The target is the ethanolamine utilization protein EutQ from Paracoccus.

Target sequence: MEIAPMDTPGVNAFLQDVVGADNPDKPITCGFFRLEASAEPLVYTYDYDETKLILEGEITVSDGTNSIDATAGDVLLLPKGATVTFTTKTAGKAYVCGARLRDTA

Starting nanobody, numbered sequentially along the chain: EVQLVESGGGLVQTGDSLRLSCAASGSTSGIIYEAWFRQAPGKQRELVARVNYNDREYYADFAKVRFTISRDTAKQTVYLQMSSLRPEDTAVYYCAVRTRSGKYWGQGTQVTVSS

All structures and binding effects described here are computed predictions, not experimental measurements.

## Mutant 1: Tyr33 to Thr

In terms of predicted binding, Tyr33 to Thr in CDR1 is neither a gain nor a loss relative to the starting design. The tyrosine rests against target Ala105 and hydrogen-bonds to its backbone, whereas the shorter threonine makes no lasting contact. New hydrogen bonds from binder Arg98 to target Met6 and Thr8 may compensate. The starting design remains the incumbent, the best design so far.

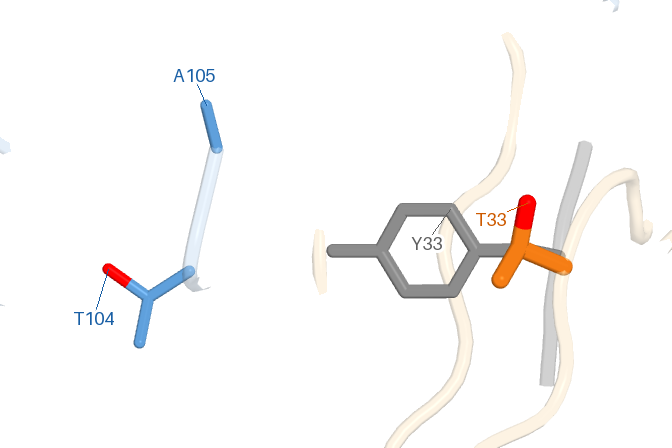
Tyr33 to Thr near target Thr104 and Ala105, with the old side chain gray, the new one orange and target residues blue. Each close-up shows one of several predicted models, with close polar atoms joined by dashes; the discussion ignores those that don't recur across predictions.

## Mutant 2: Tyr53 to His and Tyr58 to Arg

For Tyr53 to His with Tyr58 to Arg, both in CDR2, predicted affinity improves on the incumbent. Tyr53 lies against target Asp7, Thr8 and Pro9; histidine keeps the proline contact and hydrogen-bonds to the Asp7 backbone. Tyr58 has no stable partner, but arginine reaches the backbone of target Pro5 and forms a salt bridge with Asp7. Binder Arg50 also pairs with Asp7, while Arg56 lets go.

Positive charge plausibly suits this acidic loop, although the edits' separate contributions are unknown. Both are carried forward.

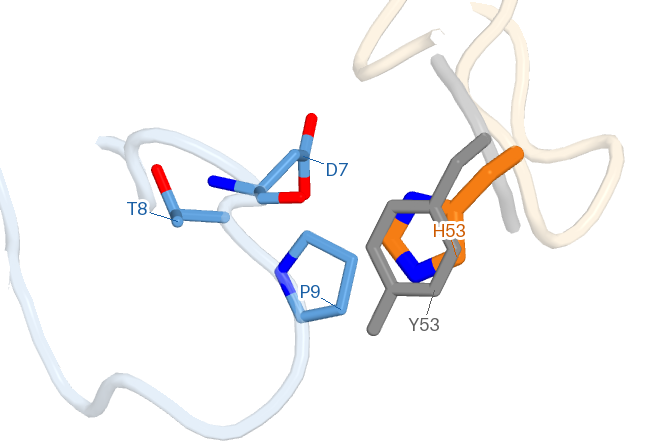
Tyr53 to His beside target Asp7, Thr8 and Pro9.

## Mutant 3: Arg58 to Val

With Arg58 to Val, the modelled association with the target seems to deteriorate. Short and nonpolar, valine preserves neither the hydrogen bond to target Pro5 nor the salt bridge to Asp7. Binder Arg56 replaces Arg50 as a partner for Asp7, apparently without making up the loss. Arginine stays, its reach and polar tip probably both useful.

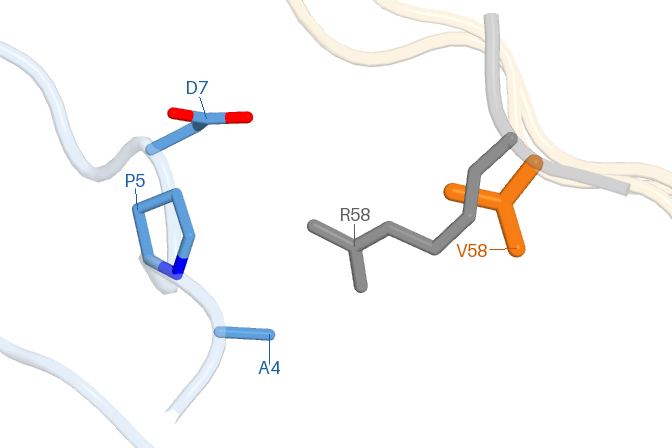
Arg58 to Val near target Ala4, Pro5 and Asp7.

## Mutant 4: Arg98 to His and Arg100 to Leu

When it comes to Arg98 to His with Arg100 to Leu in CDR3, predicted binding stays about where it was. Arg98 packs against target Tyr44 and hydrogen-bonds to it and to the Thr104 backbone; histidine bonds to the Ala105 backbone instead. Leu100 gives up a hydrogen bond to the target Pro9 backbone and only grazes Thr8. Binder Lys103 picks up a bond to Tyr44, which may cushion the losses. Neither edit is kept.

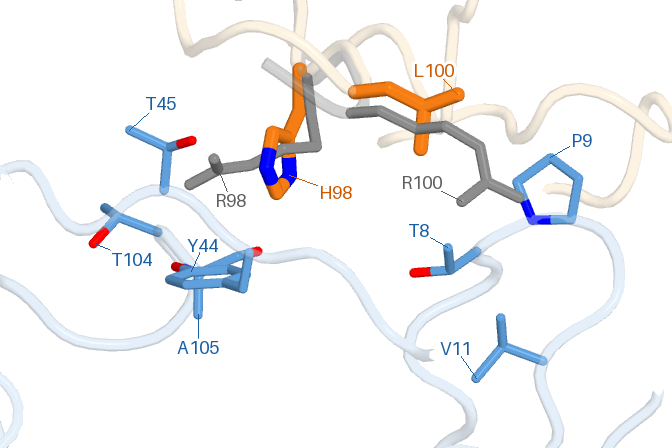
Arg98 to His and Arg100 to Leu, with target Thr8, Pro9, Tyr44, Thr104 and Ala105.

## Mutant 5: Asn52 to Tyr

Asn52 to Tyr in CDR2 is a step backward from the incumbent in predicted binding. Asparagine both touches and hydrogen-bonds to target Asp7, while tyrosine only touches it. The binder also loses the Arg50 salt bridge and Ile32 contact with Asp7, and the Arg58 bond to Pro5, though Arg56 gains a salt bridge. The large ring probably crowds its neighbors, and the edit is dropped.

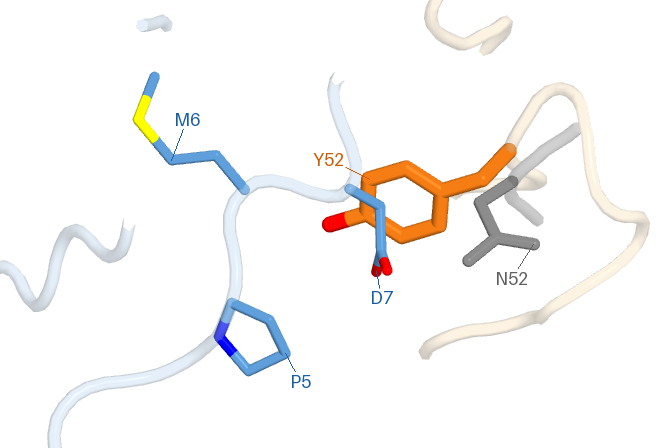
Asn52 to Tyr beside target Pro5, Met6 and Asp7.

## Mutant 6: Arg100 to Gly

For Arg100 to Gly, computed affinity shows no real departure from the incumbent. The hydrogen bond to the target Pro9 backbone disappears, leaving glancing contact with Val43 and Thr45. Since the whole side chain can go at little cost, it seems to contribute little. The incumbent stands.

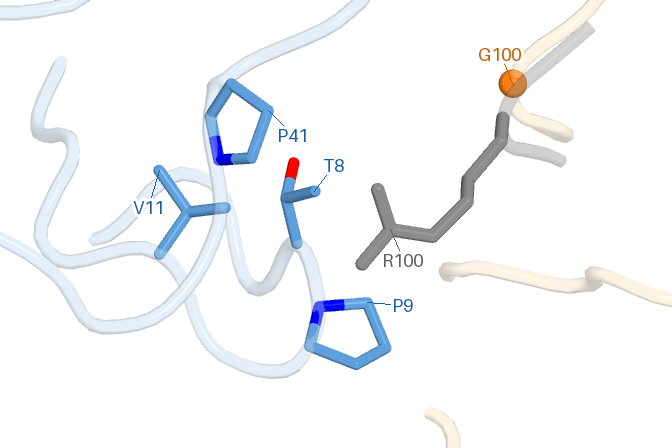
Arg100 to Gly near target Thr8, Pro9, Val11 and Pro41.

## Mutant 7: Tyr33 to Lys and Arg100 to Leu

With Tyr33 to Lys and Arg100 to Leu, the predicted association appears to weaken. Both positions lose hydrogen bonds to the target backbone, at Ala105 and Pro9 respectively, and the replacements merely brush the surface. Binder Arg50 also releases target Asp7, and Arg58 releases Pro5. The earlier tolerance at position 100 points toward Lys33, but that edit is not tested alone. Both are discarded.

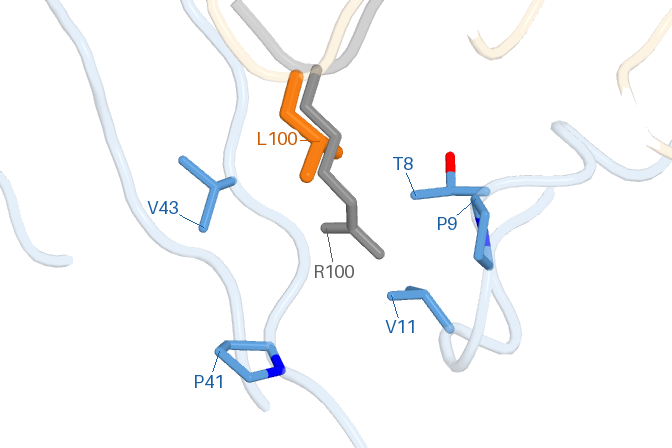
Arg100 to Leu near target Thr8, Pro9, Pro41 and Val43.

## Mutant 8: Ile32 to Gln

As for Ile32 to Gln in CDR1, modelled binding gets worse. Isoleucine packs against target Asp7 and Thr8, while glutamine retains only Thr8. A branched, nonpolar side chain probably fits this loop better than a flexible amide that forms no hydrogen bond to it. Isoleucine stays.

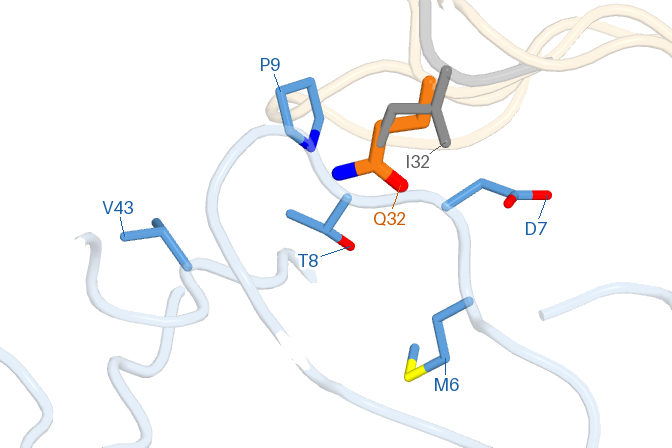
Ile32 to Gln beside target Met6, Asp7, Thr8 and Pro9.

## Mutant 9: Ser101 to Thr

In predicted binding, Ser101 to Thr in CDR3 is level with the incumbent. Either residue only skims target Thr45, so the extra methyl group seems to find nothing to engage. Serine is retained.

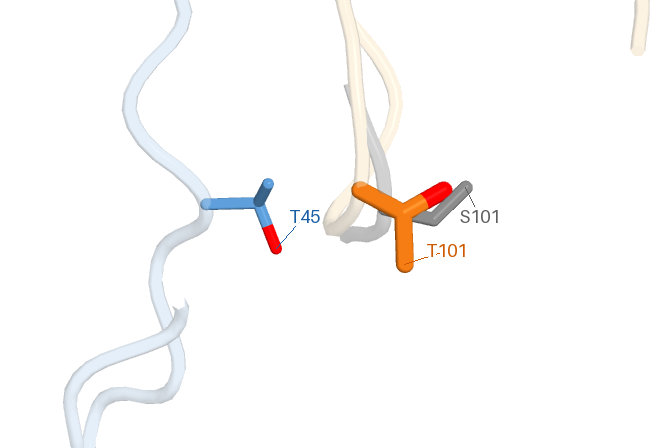
Ser101 to Thr near target Thr45.

## Mutant 10: Arg100 to Trp and Lys103 to His

For Arg100 to Trp with Lys103 to His, both in CDR3, expected affinity is essentially unchanged. Tryptophan trades the hydrogen bond to target Pro9 for packing against Thr8 and Pro9. Histidine still touches target Thr104 but loses lysine's bond to that residue's backbone, while its own backbone bonds to target Asp47. These exchanges may simply balance, and neither edit is adopted.

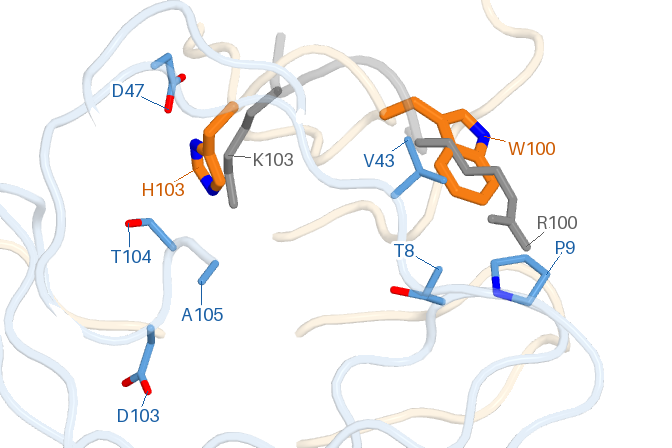
Arg100 to Trp and Lys103 to His, with target Thr8, Pro9, Asp47 and Thr104.

## Mutant 11: Tyr33 to Lys and Arg98 to Tyr

With Tyr33 to Lys and Arg98 to Tyr, the predicted association deteriorates sharply. In the incumbent, these positions hydrogen-bond to target Ala105, Thr104 and Tyr44. The mutant cannot be placed reliably on the target, so its contacts offer no explanation. Removing two holds on the target's C-terminal tail at once may be too much, but neither edit can be singled out. Both are rejected.

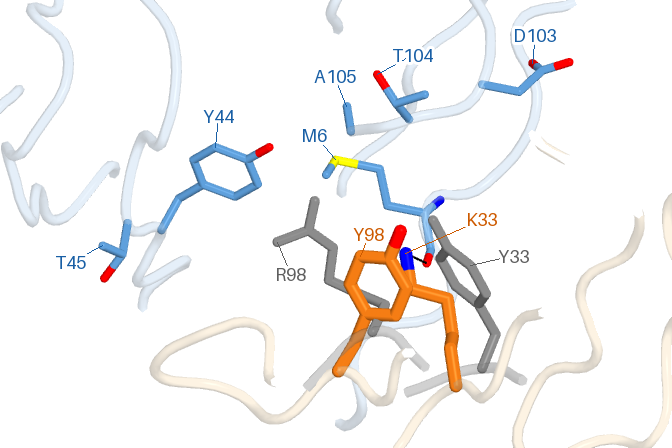
Tyr33 to Lys and Arg98 to Tyr, with target Tyr44, Thr104 and Ala105.

## Mutant 12: Asn52 to Ala

Turning to Asn52 to Ala, predicted binding gets better. Alanine gives up the hydrogen bond to target Asp7 but still packs against it. Binder Arg56 gains a salt bridge to Asp7 as Arg58 loses one, and Arg50 and Arg56 both make new contacts with target Pro5.

Tyrosine removes the same hydrogen bond with the opposite result, so size probably matters most: a small residue may leave the arginines room to settle around the loop. This mutant becomes the incumbent.

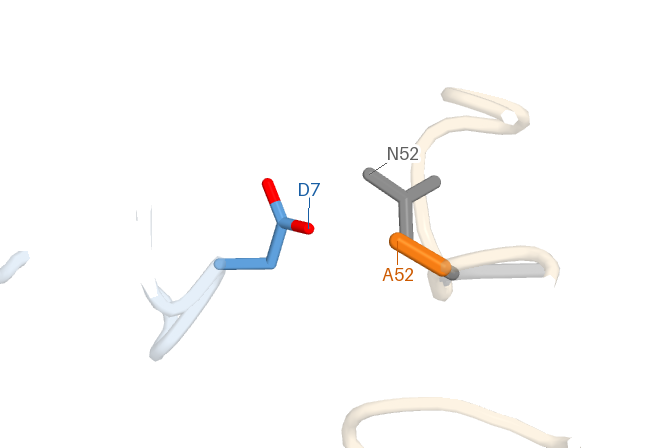
Asn52 to Ala beside target Asp7.

## Mutant 13: Lys103 to Leu

In terms of computed binding, Lys103 to Leu is an improvement over the incumbent. Leucine keeps the packing against target Thr104 and forfeits the hydrogen bond to its backbone. The contacts alone do not explain the gain, although a nonpolar side chain should cost less to remove from water than a charged one. Leucine is carried forward.

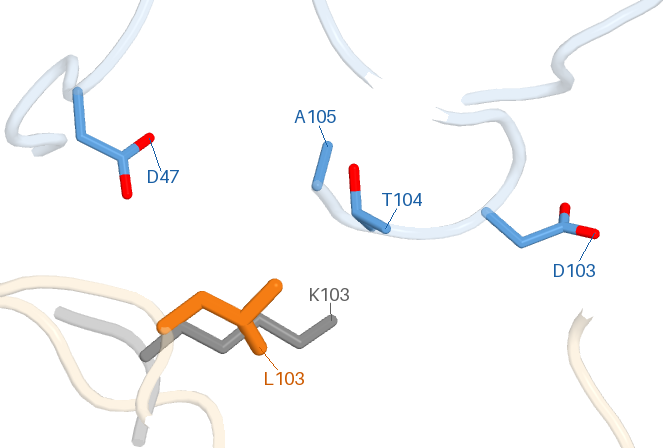
Lys103 to Leu near target Asp47, Asp103, Thr104 and Ala105.

## Mutant 14: Leu103 to Arg

For Leu103 to Arg, predicted affinity declines from the incumbent. Arginine preserves the packing on target Thr104 and adds both a hydrogen bond to it and a salt bridge to target Asp47. Like lysine, it makes more polar contacts than leucine yet fares worse, suggesting that these bonds do not repay the cost of shedding water. Leucine stays.

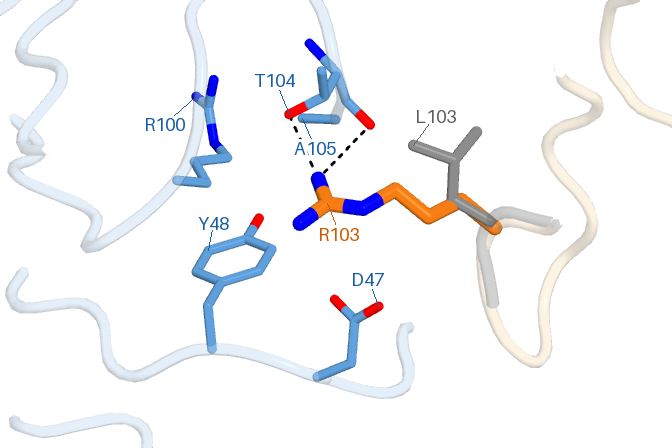
Leu103 to Arg near target Asp47, Tyr48, Thr104 and Ala105.

## Mutant 15: Tyr33 to Val

With Tyr33 to Val, the modelled association seems to weaken. Tyrosine now hydrogen-bonds to the backbone of target Thr104 and Ala105, whereas valine has no hydroxyl and only grazes Met6. Binder Ile32 also slips from target Asp7 to Pro9, and Arg50 loses its bond to Pro5. Since threonine is tolerated in the starting design, the value of tyrosine may depend on the surrounding contacts. It is retained.

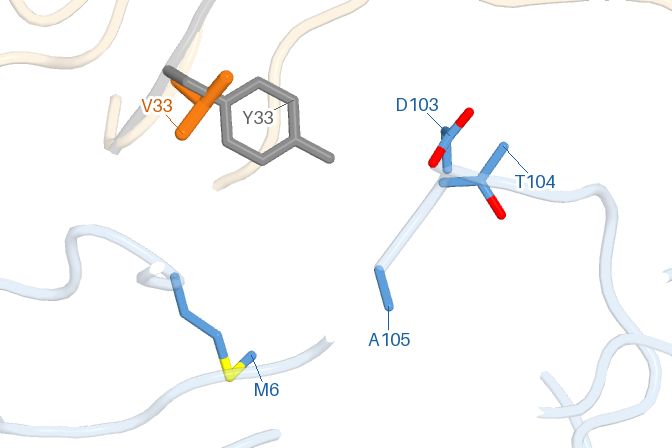
Tyr33 to Val near target Met6, Thr104 and Ala105.

## Mutant 16: Ile32 to Val and Arg58 to Asn

When it comes to Ile32 to Val with Arg58 to Asn, predicted binding gets much worse. Valine makes only faint contact where isoleucine packs against target Asp7 and Thr8. Asparagine loses arginine's hydrogen bond to the target Pro5 backbone, and binder Arg50 loses its own. Shortening both side chains probably loosens the hold on one loop from two directions, though their shares cannot be separated. Neither is kept.

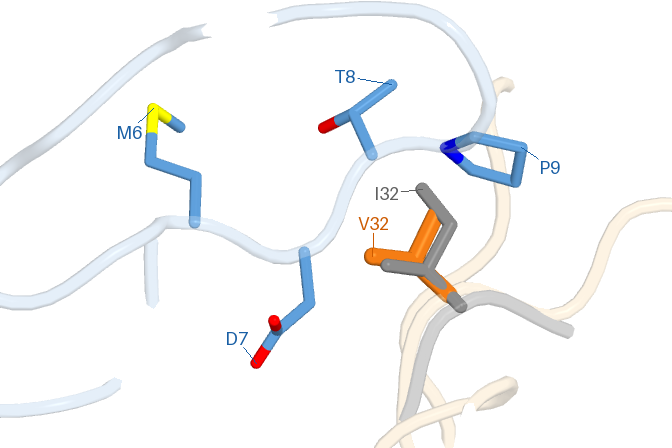
Ile32 to Val beside target Met6, Asp7, Thr8 and Pro9.

## What the target wants

The best design is mutant 13, which carries Asn52 to Ala, Tyr53 to His, Tyr58 to Arg and Lys103 to Leu. It is predicted to bind far better than the starting nanobody, with a confidently modelled interface.

Final sequence: EVQLVESGGGLVQTGDSLRLSCAASGSTSGIIYEAWFRQAPGKQRELVARVAHNDRERYADFAKVRFTISRDTAKQTVYLQMSSLRPEDTAVYYCAVRTRSGLYWGQGTQVTVSS

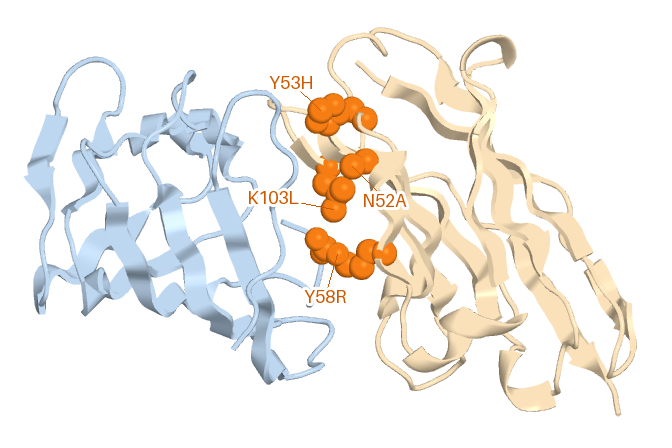
The final complex, with the target pale blue, the binder pale orange and side chains that differ from the start as orange spheres.

At the target loop from Pro5 to Pro9, the predictions favor long, positively charged side chains. Binder Arg50 and Arg56 pair with Asp7, while Arg50, Arg58 and His53 hydrogen-bond to the loop's backbone. Alongside them, position 52 does best when small and position 32 as isoleucine.

At the target's C-terminal tail, they favor Tyr33 and Arg98 for backbone hydrogen bonds, with Arg98 also engaging target Tyr44, and a nonpolar leucine at binder position 103 against target Thr104. Framework residues Phe37, Leu47 and Trp105, none of them varied, add packing on the tail. Binder positions 100 and 101 appear to matter little.

The predictions argue against bulk at binder position 52, short side chains at 58, glutamine at 32 and replacing Tyr33 and Arg98 together. They also disfavor positive charge at 103, even when it offers an extra salt bridge.